Shaping a nanobody against a Marinobacter conjugal transfer protein

The chemical problem at this site is to cover exposed aliphatic and aromatic side chains on the target's helices while also accommodating nearby acids and a loop rich in histidine and basic residues. Burying a greasy surface generally pays, whereas burying a polar group without a partner costs energy. The target is a putative conjugal transfer protein from an unclassified Marinobacter, possibly just one domain of it. All the structures and binding effects here come from computation, with none measured in the lab.

Target sequence: MLKTVTTALLMFTSMHVSADYPDCASEAAAEYSVPDKVFHALVLEAQANWEGKRNHHGPMGLYDLIIPIAADGVDAPESAVRSDPCVNYQAAAWWLMNQAGGNERDIWDAVATYYHGHKERDSYPMRDRVRAIYEQL

Starting nanobody: QVQLQESGGGLVQAGGSLRLSCAASGTTEELYFTGWYRQAPGKERELVAGIFSDGFIYYADSVKSRFTISRDNAKNTVYLQMNSLKPEDTAVYYCAAFPSVDGEDDYWGQGTQVTVSS

In silico complex, binder last:
Amino acid sequence: MLKTVTTALLMFTSMHVSADYPDCASEAAAEYSVPDKVFHALVLEAQANWEGKRNHHGPMGLYDLIIPIAADGVDAPESAVRSDPCVNYQAAAWWLMNQAGGNERDIWDAVATYYHGHKERDSYPMRDRVRAIYEQL
Amino acid sequence: QVQLQESGGGLVQAGGSLRLSCAASGTTEELYFTGWYRQAPGKERELVAGIFSDGFIYYADSVKSRFTISRDNAKNTVYLQMNSLKPEDTAVYYCAAFPSVDGEDDYWGQGTQVTVSS
């Protein structure tokens, strides 16, 4: 009796999960005028390195201490920024464009500020990772 | 490894002023963000003021125009000047900070009591 089944193929396929960029992430980018491809790269960087880190919240991995500021910026409760993925995307998009200066500066300078702060540095590794992702999209 | 020490709390009459200090040690880098949070009995902790490494400043609406946050980089200290104090400002005040976005830890002070009597 043949007992070999084809179900093993499904587990292999799921280990190659492509980056998730849901409609509400794209909508958040549009709402705050983030170039969509830049925000897509930012989401992928967050999924790889920031989502699930201690003191980081939601799919964008927003840092706990600044969530009250982002919540005020998007006019939402702090709990929604932490637990509602779509509000989390809105908060990240707001932060990039308003706190990190994306509305006023080169978007890659804003991405650098988003991760590294405003101080001049010798290197910007997180900005460089996001740009590398962007170039492969 | 970063340690934050608050000071300057106390008892003051309504309309009075206090200046809180948050001294940071255990780091040679400027902290990316330092904030003052407060928690009154039976209430959730709330951010009242924050300062970023670039000098950008946030205030909660409830303290705007009455509180002023500032930083002395030479002393690695952040100040909260609290003027026109009200009984509803009574709380334990904490400073908290994180040094960089590539870390996983935020750091909290032990808190300093502020009591505003009517």

Numbering runs sequentially along each chain, without an antibody scheme. Substitutions always refer to the binder, and each step is made on the current lead and compared with it. In the starting model, binder Phe33, Phe52 and Phe98, helped by framework residues, cover target Leu65, Ile66 and Ile69, while the acidic end of CDR3 lies along target Lys53 to Asn55.

1. Y32L/F33W comes out behind in the prediction. Binder Tyr32 rests on target Gly117, which leucine hardly reaches, while Trp33 covers the same target Leu65, Ile66 and Ile69 as phenylalanine. The larger ring finds no new partner, though either substitution could be responsible.

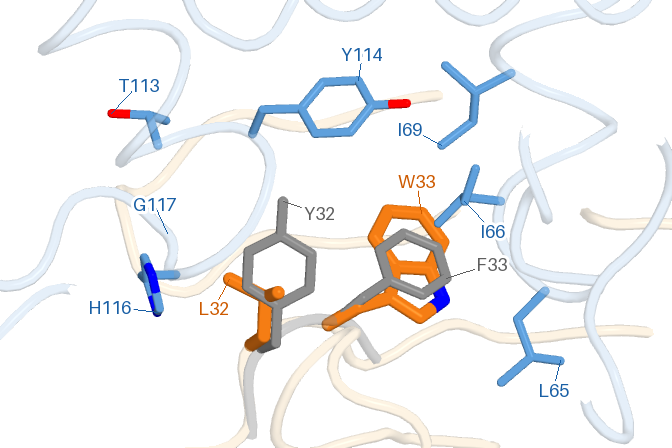
Y32L/F33W near target Leu65, Ile66, Ile69 and Gly117, with old side chains gray, new ones orange and target residues blue. Each close-up shows one of several predicted models, with close polar atoms joined by dashes; the text goes by what most predictions agree on, which may be fewer bonds.

2. With Y32A/S53Y/D54L/D106F, the prediction falls far behind. The variant has no reliable placement, so only the old contacts offer clues. Binder Asp54 and Asp106 hydrogen-bond to target His118 and Asn55 respectively, and hydrophobic side chains cannot do that. Removing the acid beside target Asp64 evidently does not rescue the combination.

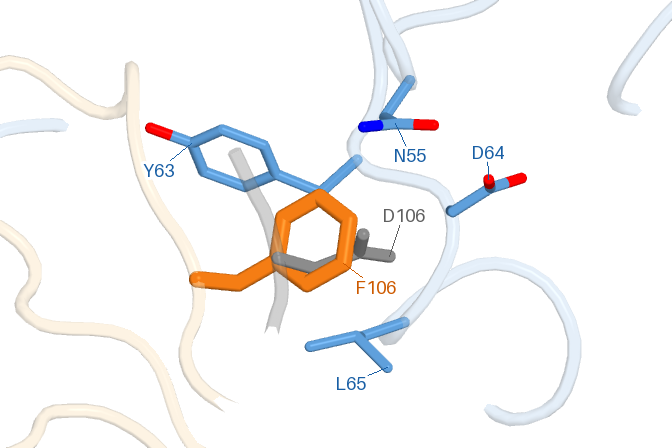
D106F beside target Asn55, Tyr63, Asp64 and Leu65.

3. S53I/S100W also lands far behind in the prediction. Both binder serines make little or no contact; Ile53 now grazes target Lys119 and Trp100 lies against target Arg121. Meanwhile binder Phe33 loses target Leu65 and Ile66, so the added bulk may be levering it away from the helix.

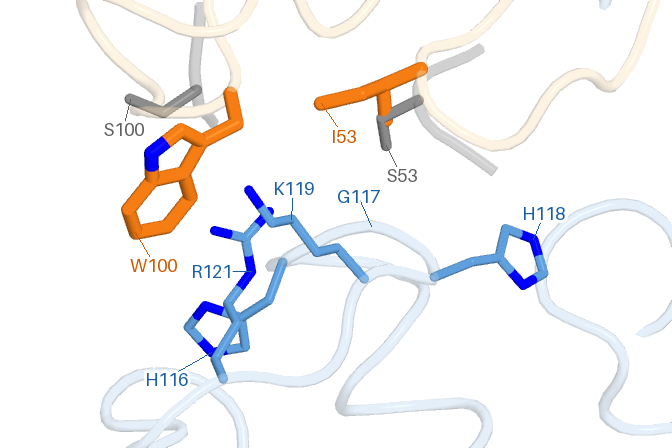
S53I/S100W by the target stretch from His116 to Arg121.

4. The prediction puts S53E/F56L/Y58F/E104R far behind, with no dependable pose. Binder Phe56 and Tyr58 normally lean on target Gln99 and on Ile69 and Asp72, respectively. Binder Glu104 sits against target Lys53, so reversing its charge is a plausible liability, though it is not isolated here.

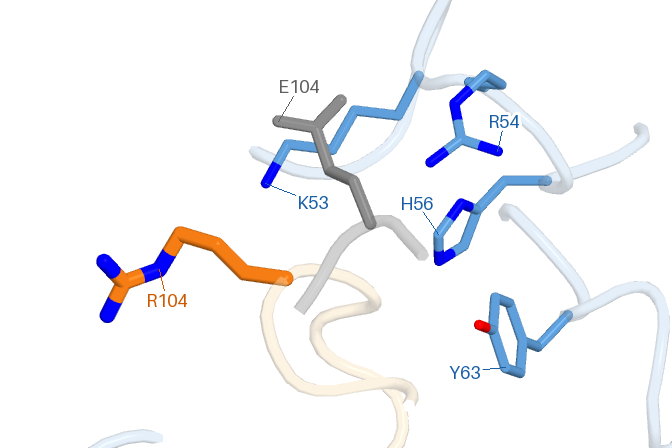
E104R near target Lys53, Arg54, His56 and Tyr63.

5. Y32T/F56T comes out about level in the prediction, and the current lead stays. Binder Thr32 gives up target Gly117, and Thr56 only brushes target Gln99. Neither ring seems essential in this pose, which suggests that losing the tyrosine does not by itself explain step 1.

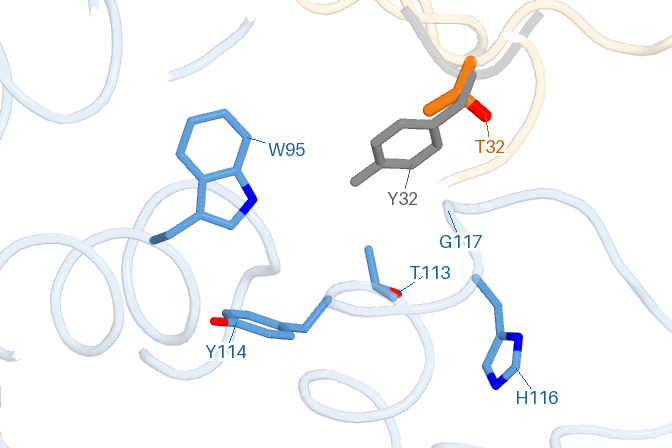
Y32T near target Trp95, Thr113 and Gly117.

6. For Y32R/D54Y/S100L/D105S, the predicted result is far behind, and the binding geometry is uncertain. Binder Asp105 forms a salt bridge with target Arg54 that serine cannot keep, and binder Asp54, the partner of target His118, disappears too. Losing these polar pairings may matter, but the causes cannot be separated.

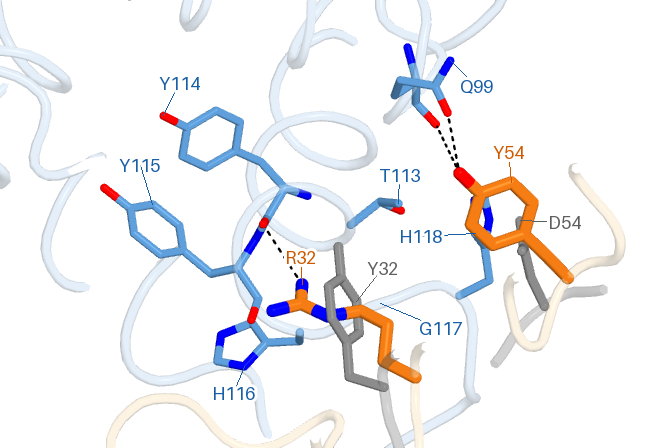
Y32R/D54Y near target Gln99 and the stretch from Thr113 to His118.

7. Y32F/Y58N/E104P/D106E trails far behind in the prediction and yields no trustworthy complex. Binder Glu104 makes a backbone hydrogen bond to target Asn55, and proline both lacks an amide hydrogen and restricts the loop. Asparagine also removes the binder ring covering target Ile69. Either could contribute.

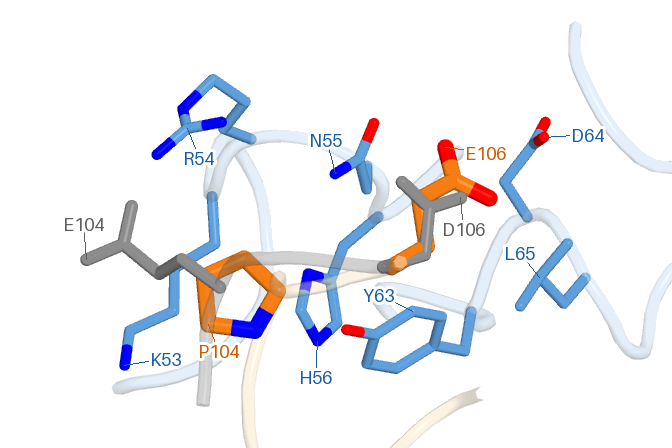
E104P/D106E, overlaid on the earlier design's pose, near target Lys53, Asn55 and Asp64.

8. Y58Q/D105E ends up far behind in the prediction, again without a credible pose. Binder Glu105 retains the charge that pairs with target Arg54 but reaches farther, while Gln58 lacks the flat face that tyrosine presents to target Ile69 and Asp72. Conserving charge and polarity is not enough here.

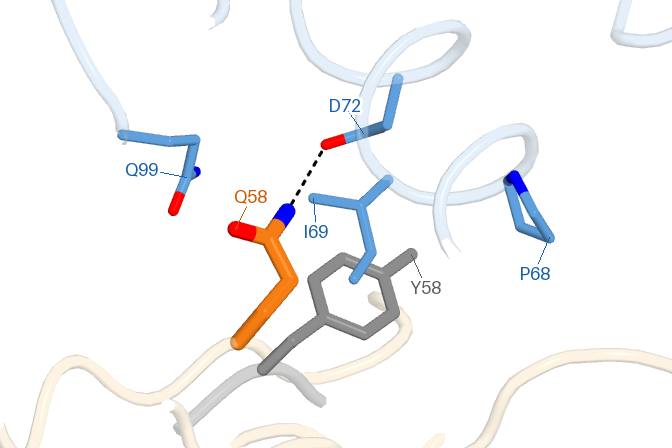
Y58Q near target Pro68, Ile69 and Asp72.

9. S53Y/V101P comes out ahead in the prediction and becomes the current lead. Binder Tyr53 reaches target Lys119, where serine had no consistent partner; a ring suits lysine's long hydrocarbon stem. Pro101 keeps valine's contact with target Tyr115, adds His116 and may stiffen CDR3. The two share the credit, and S53Y's presence in step 2 shows how companions can obscure a substitution.

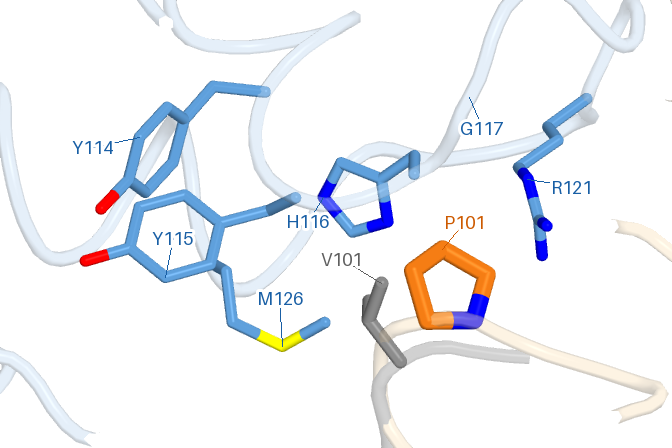
V101P near target Tyr114, Tyr115 and His116.

10. F33I/F52Y drops far behind in the prediction, and no convincing pose emerges. Between them, these binder phenylalanines cover target Leu65, Ile66, Ile69 and Trp95. Isoleucine offers less surface and tyrosine brings a hydroxyl to a greasy patch, so the pair probably spoils the hydrophobic fit.

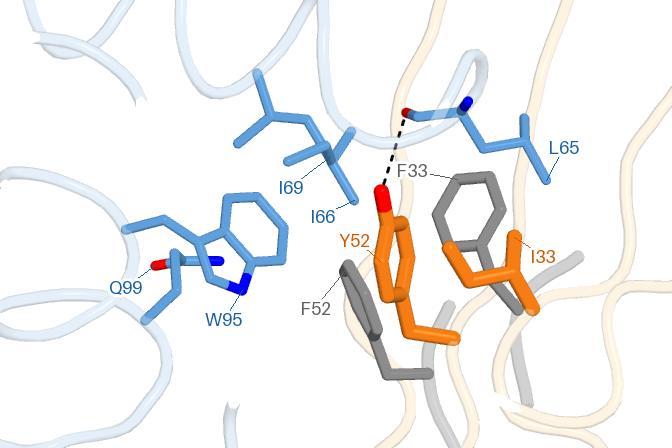
F33I/F52Y near target Leu65, Ile66, Ile69 and Trp95.

11. The prediction leaves Y53E/F98Y roughly even with the current lead, so it is not kept. Binder Glu53 still lies against target Lys119 and adds a hydrogen bond to the target His118 backbone. Binder Tyr98 keeps target Tyr63 but loses Leu65 and Ile66, while binder Tyr58 hydrogen-bonds to target Asp72. Polar gains may offset the lost packing.

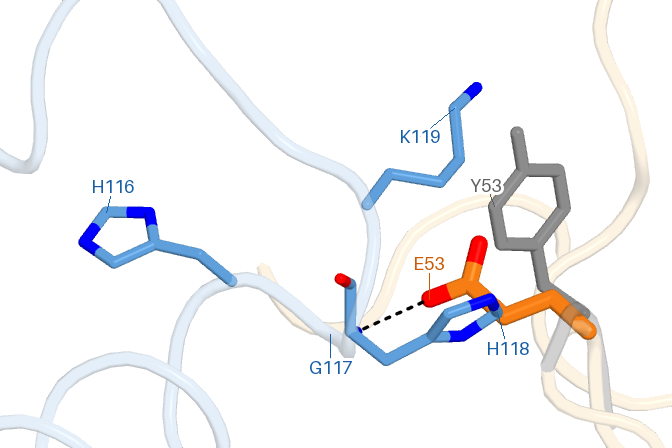
Y53E beside target His118 and Lys119.

12. E30I/P99F moves ahead in the prediction and is carried forward. Binder Glu30 by now only skims target Lys119, whereas Ile30 makes a backbone hydrogen bond to target His118. Phe99 meets target Lys119, where proline had no stable contact. The pose shifts: binder Tyr32 gains target Thr113 and a bond to the target Gln99 backbone, while binder Phe33 loses target Leu65 and Ile66. The benefit may come from this reseating as a whole.

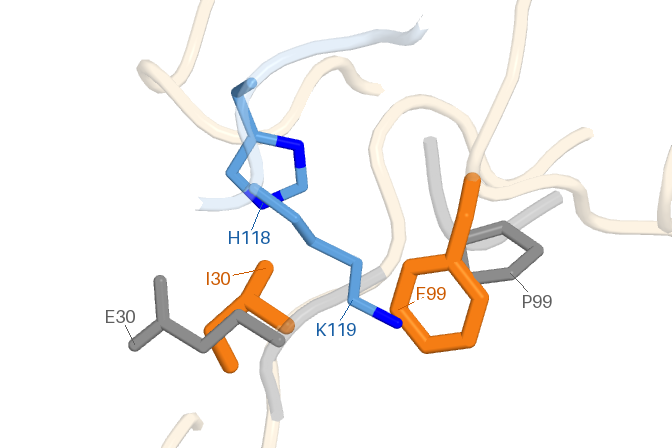
E30I/P99F near target His118 and Lys119, with the old binder overlaid on the new pose.

13. S100N/D102S finishes about level in the prediction and is set aside. Binder Asn100 stays against target His116 but loses serine's hydrogen bonds to that residue's backbone and to target Arg121. Binder Ser102 keeps aspartate's contacts, adding target Trp50 and a bond to the target Tyr115 backbone. The changes may cancel.

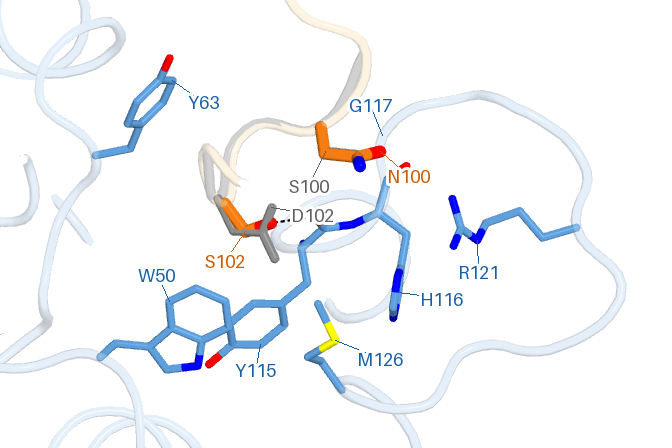
S100N/D102S among target Trp50, Tyr115, His116 and Arg121.

14. Y53N/Y58M/F99N/D102F comes out far behind in the prediction. Binder Asn53 and Met58 preserve the old contacts, and Phe102 adds target Trp50 and Tyr114. However, Asn99 leaves target Lys119, and binder Phe98 and Leu47 lose target Tyr63 and Ile69 respectively. A bulky residue at 102 may displace its neighbors, although that is not tested alone.

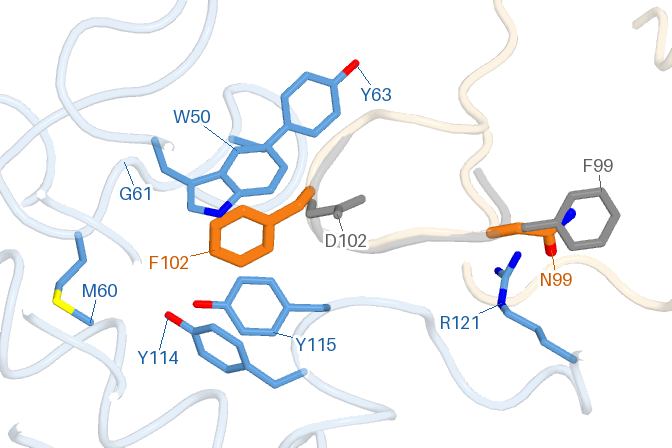
F99N/D102F near target Trp50, Tyr114, Tyr115 and Arg121.

15. With E29K/Y53L/D102E/G103I, the design sits far behind in the prediction. Binder Lys29 abandons target Lys119, as like charges might, and Leu53 loses target His118. Glu102 reaches target Trp50 and Met126 but drops the backbone bond to His56, while Ile103 makes no more contact than glycine. Binder Tyr32 and Phe99 also lose contacts, suggesting a wider disturbance.

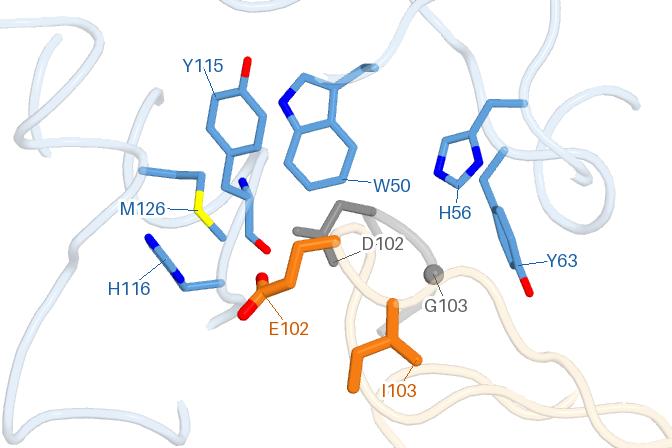
D102E/G103I near target Trp50, His56, Tyr63 and Met126.

16. L31F/F56K/F99K/D102S comes out ahead in the prediction and is adopted. Binder Ser102 again adds target Trp50 and the Tyr115 backbone bond, and binder Arg45 gains a salt bridge with target Asp64. Phe31 and Lys56 remain peripheral, like their predecessors, while Lys99 gives up target Lys119 and binder Ser100 loses its hydrogen bonds. These mixed contacts do not fully explain the gain, and no single substitution can claim it.

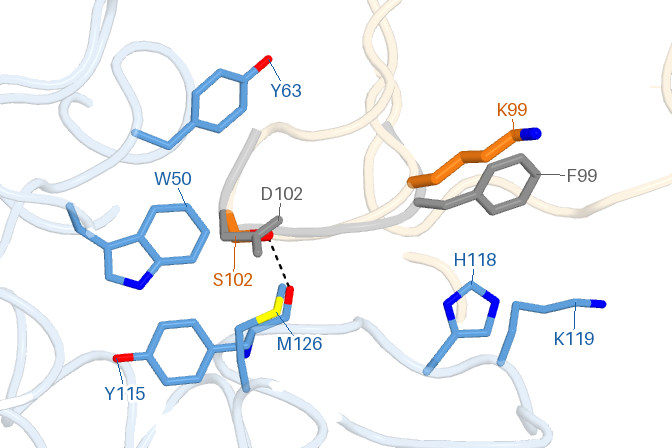
F99K/D102S near target Trp50, Tyr115, His118 and Lys119.

The best design overall is E30I/L31F/S53Y/F56K/P99K/V101P/D102S. It comes out far ahead of the start in the prediction, with a confidently modelled interface.

Final nanobody: QVQLQESGGGLVQAGGSLRLSCAASGTTEIFYFTGWYRQAPGKERELVAGIFYDGKIYYADSVKSRFTISRDNAKNTVYLQMNSLKPEDTAVYYCAAFKSPSGEDDYWGQGTQVTVSS

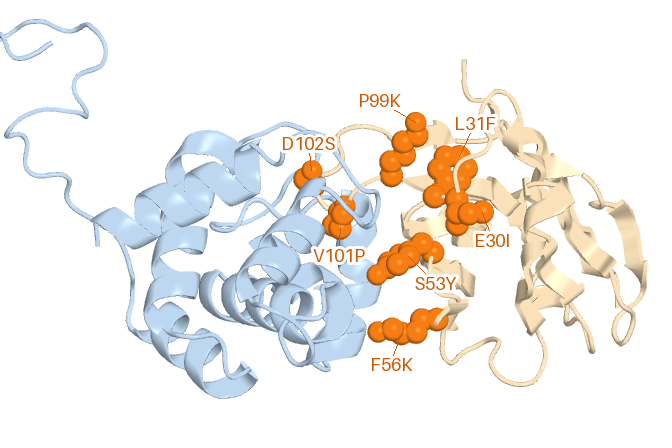
The final complex, with the target pale blue, the binder pale orange and side chains that differ from the start as orange spheres.

The predictions favor hydrophobic cover for target Tyr63, Leu65, Ile66, Pro68, Ile69 and Trp95, supplied by binder Phe33, Phe52 and Phe98 with framework Tyr37, Leu47 and Trp108. Beside that patch, binder Tyr58 rests on target Asp72 and Arg45 pairs with target Asp64. Around target His118 and Lys119, they favor binder Glu29, a backbone bond from position 30, and Tyr32 and Tyr53 in the final pose, although threonine at 32 and glutamate at 53 are tolerated in earlier combinations. In CDR3, compact Ser100, Pro101 and Ser102 fit against target Trp50 and Tyr114 to His116.

The predictions disfavor combinations that put bulky side chains at binder 100, 102 or 103, alter Phe33 and Phe52 together, or replace Tyr58, Asp54 or the acids at 104 to 106. Since every step changes several residues at once, these are cautions about combinations and leave each position's own contribution uncertain.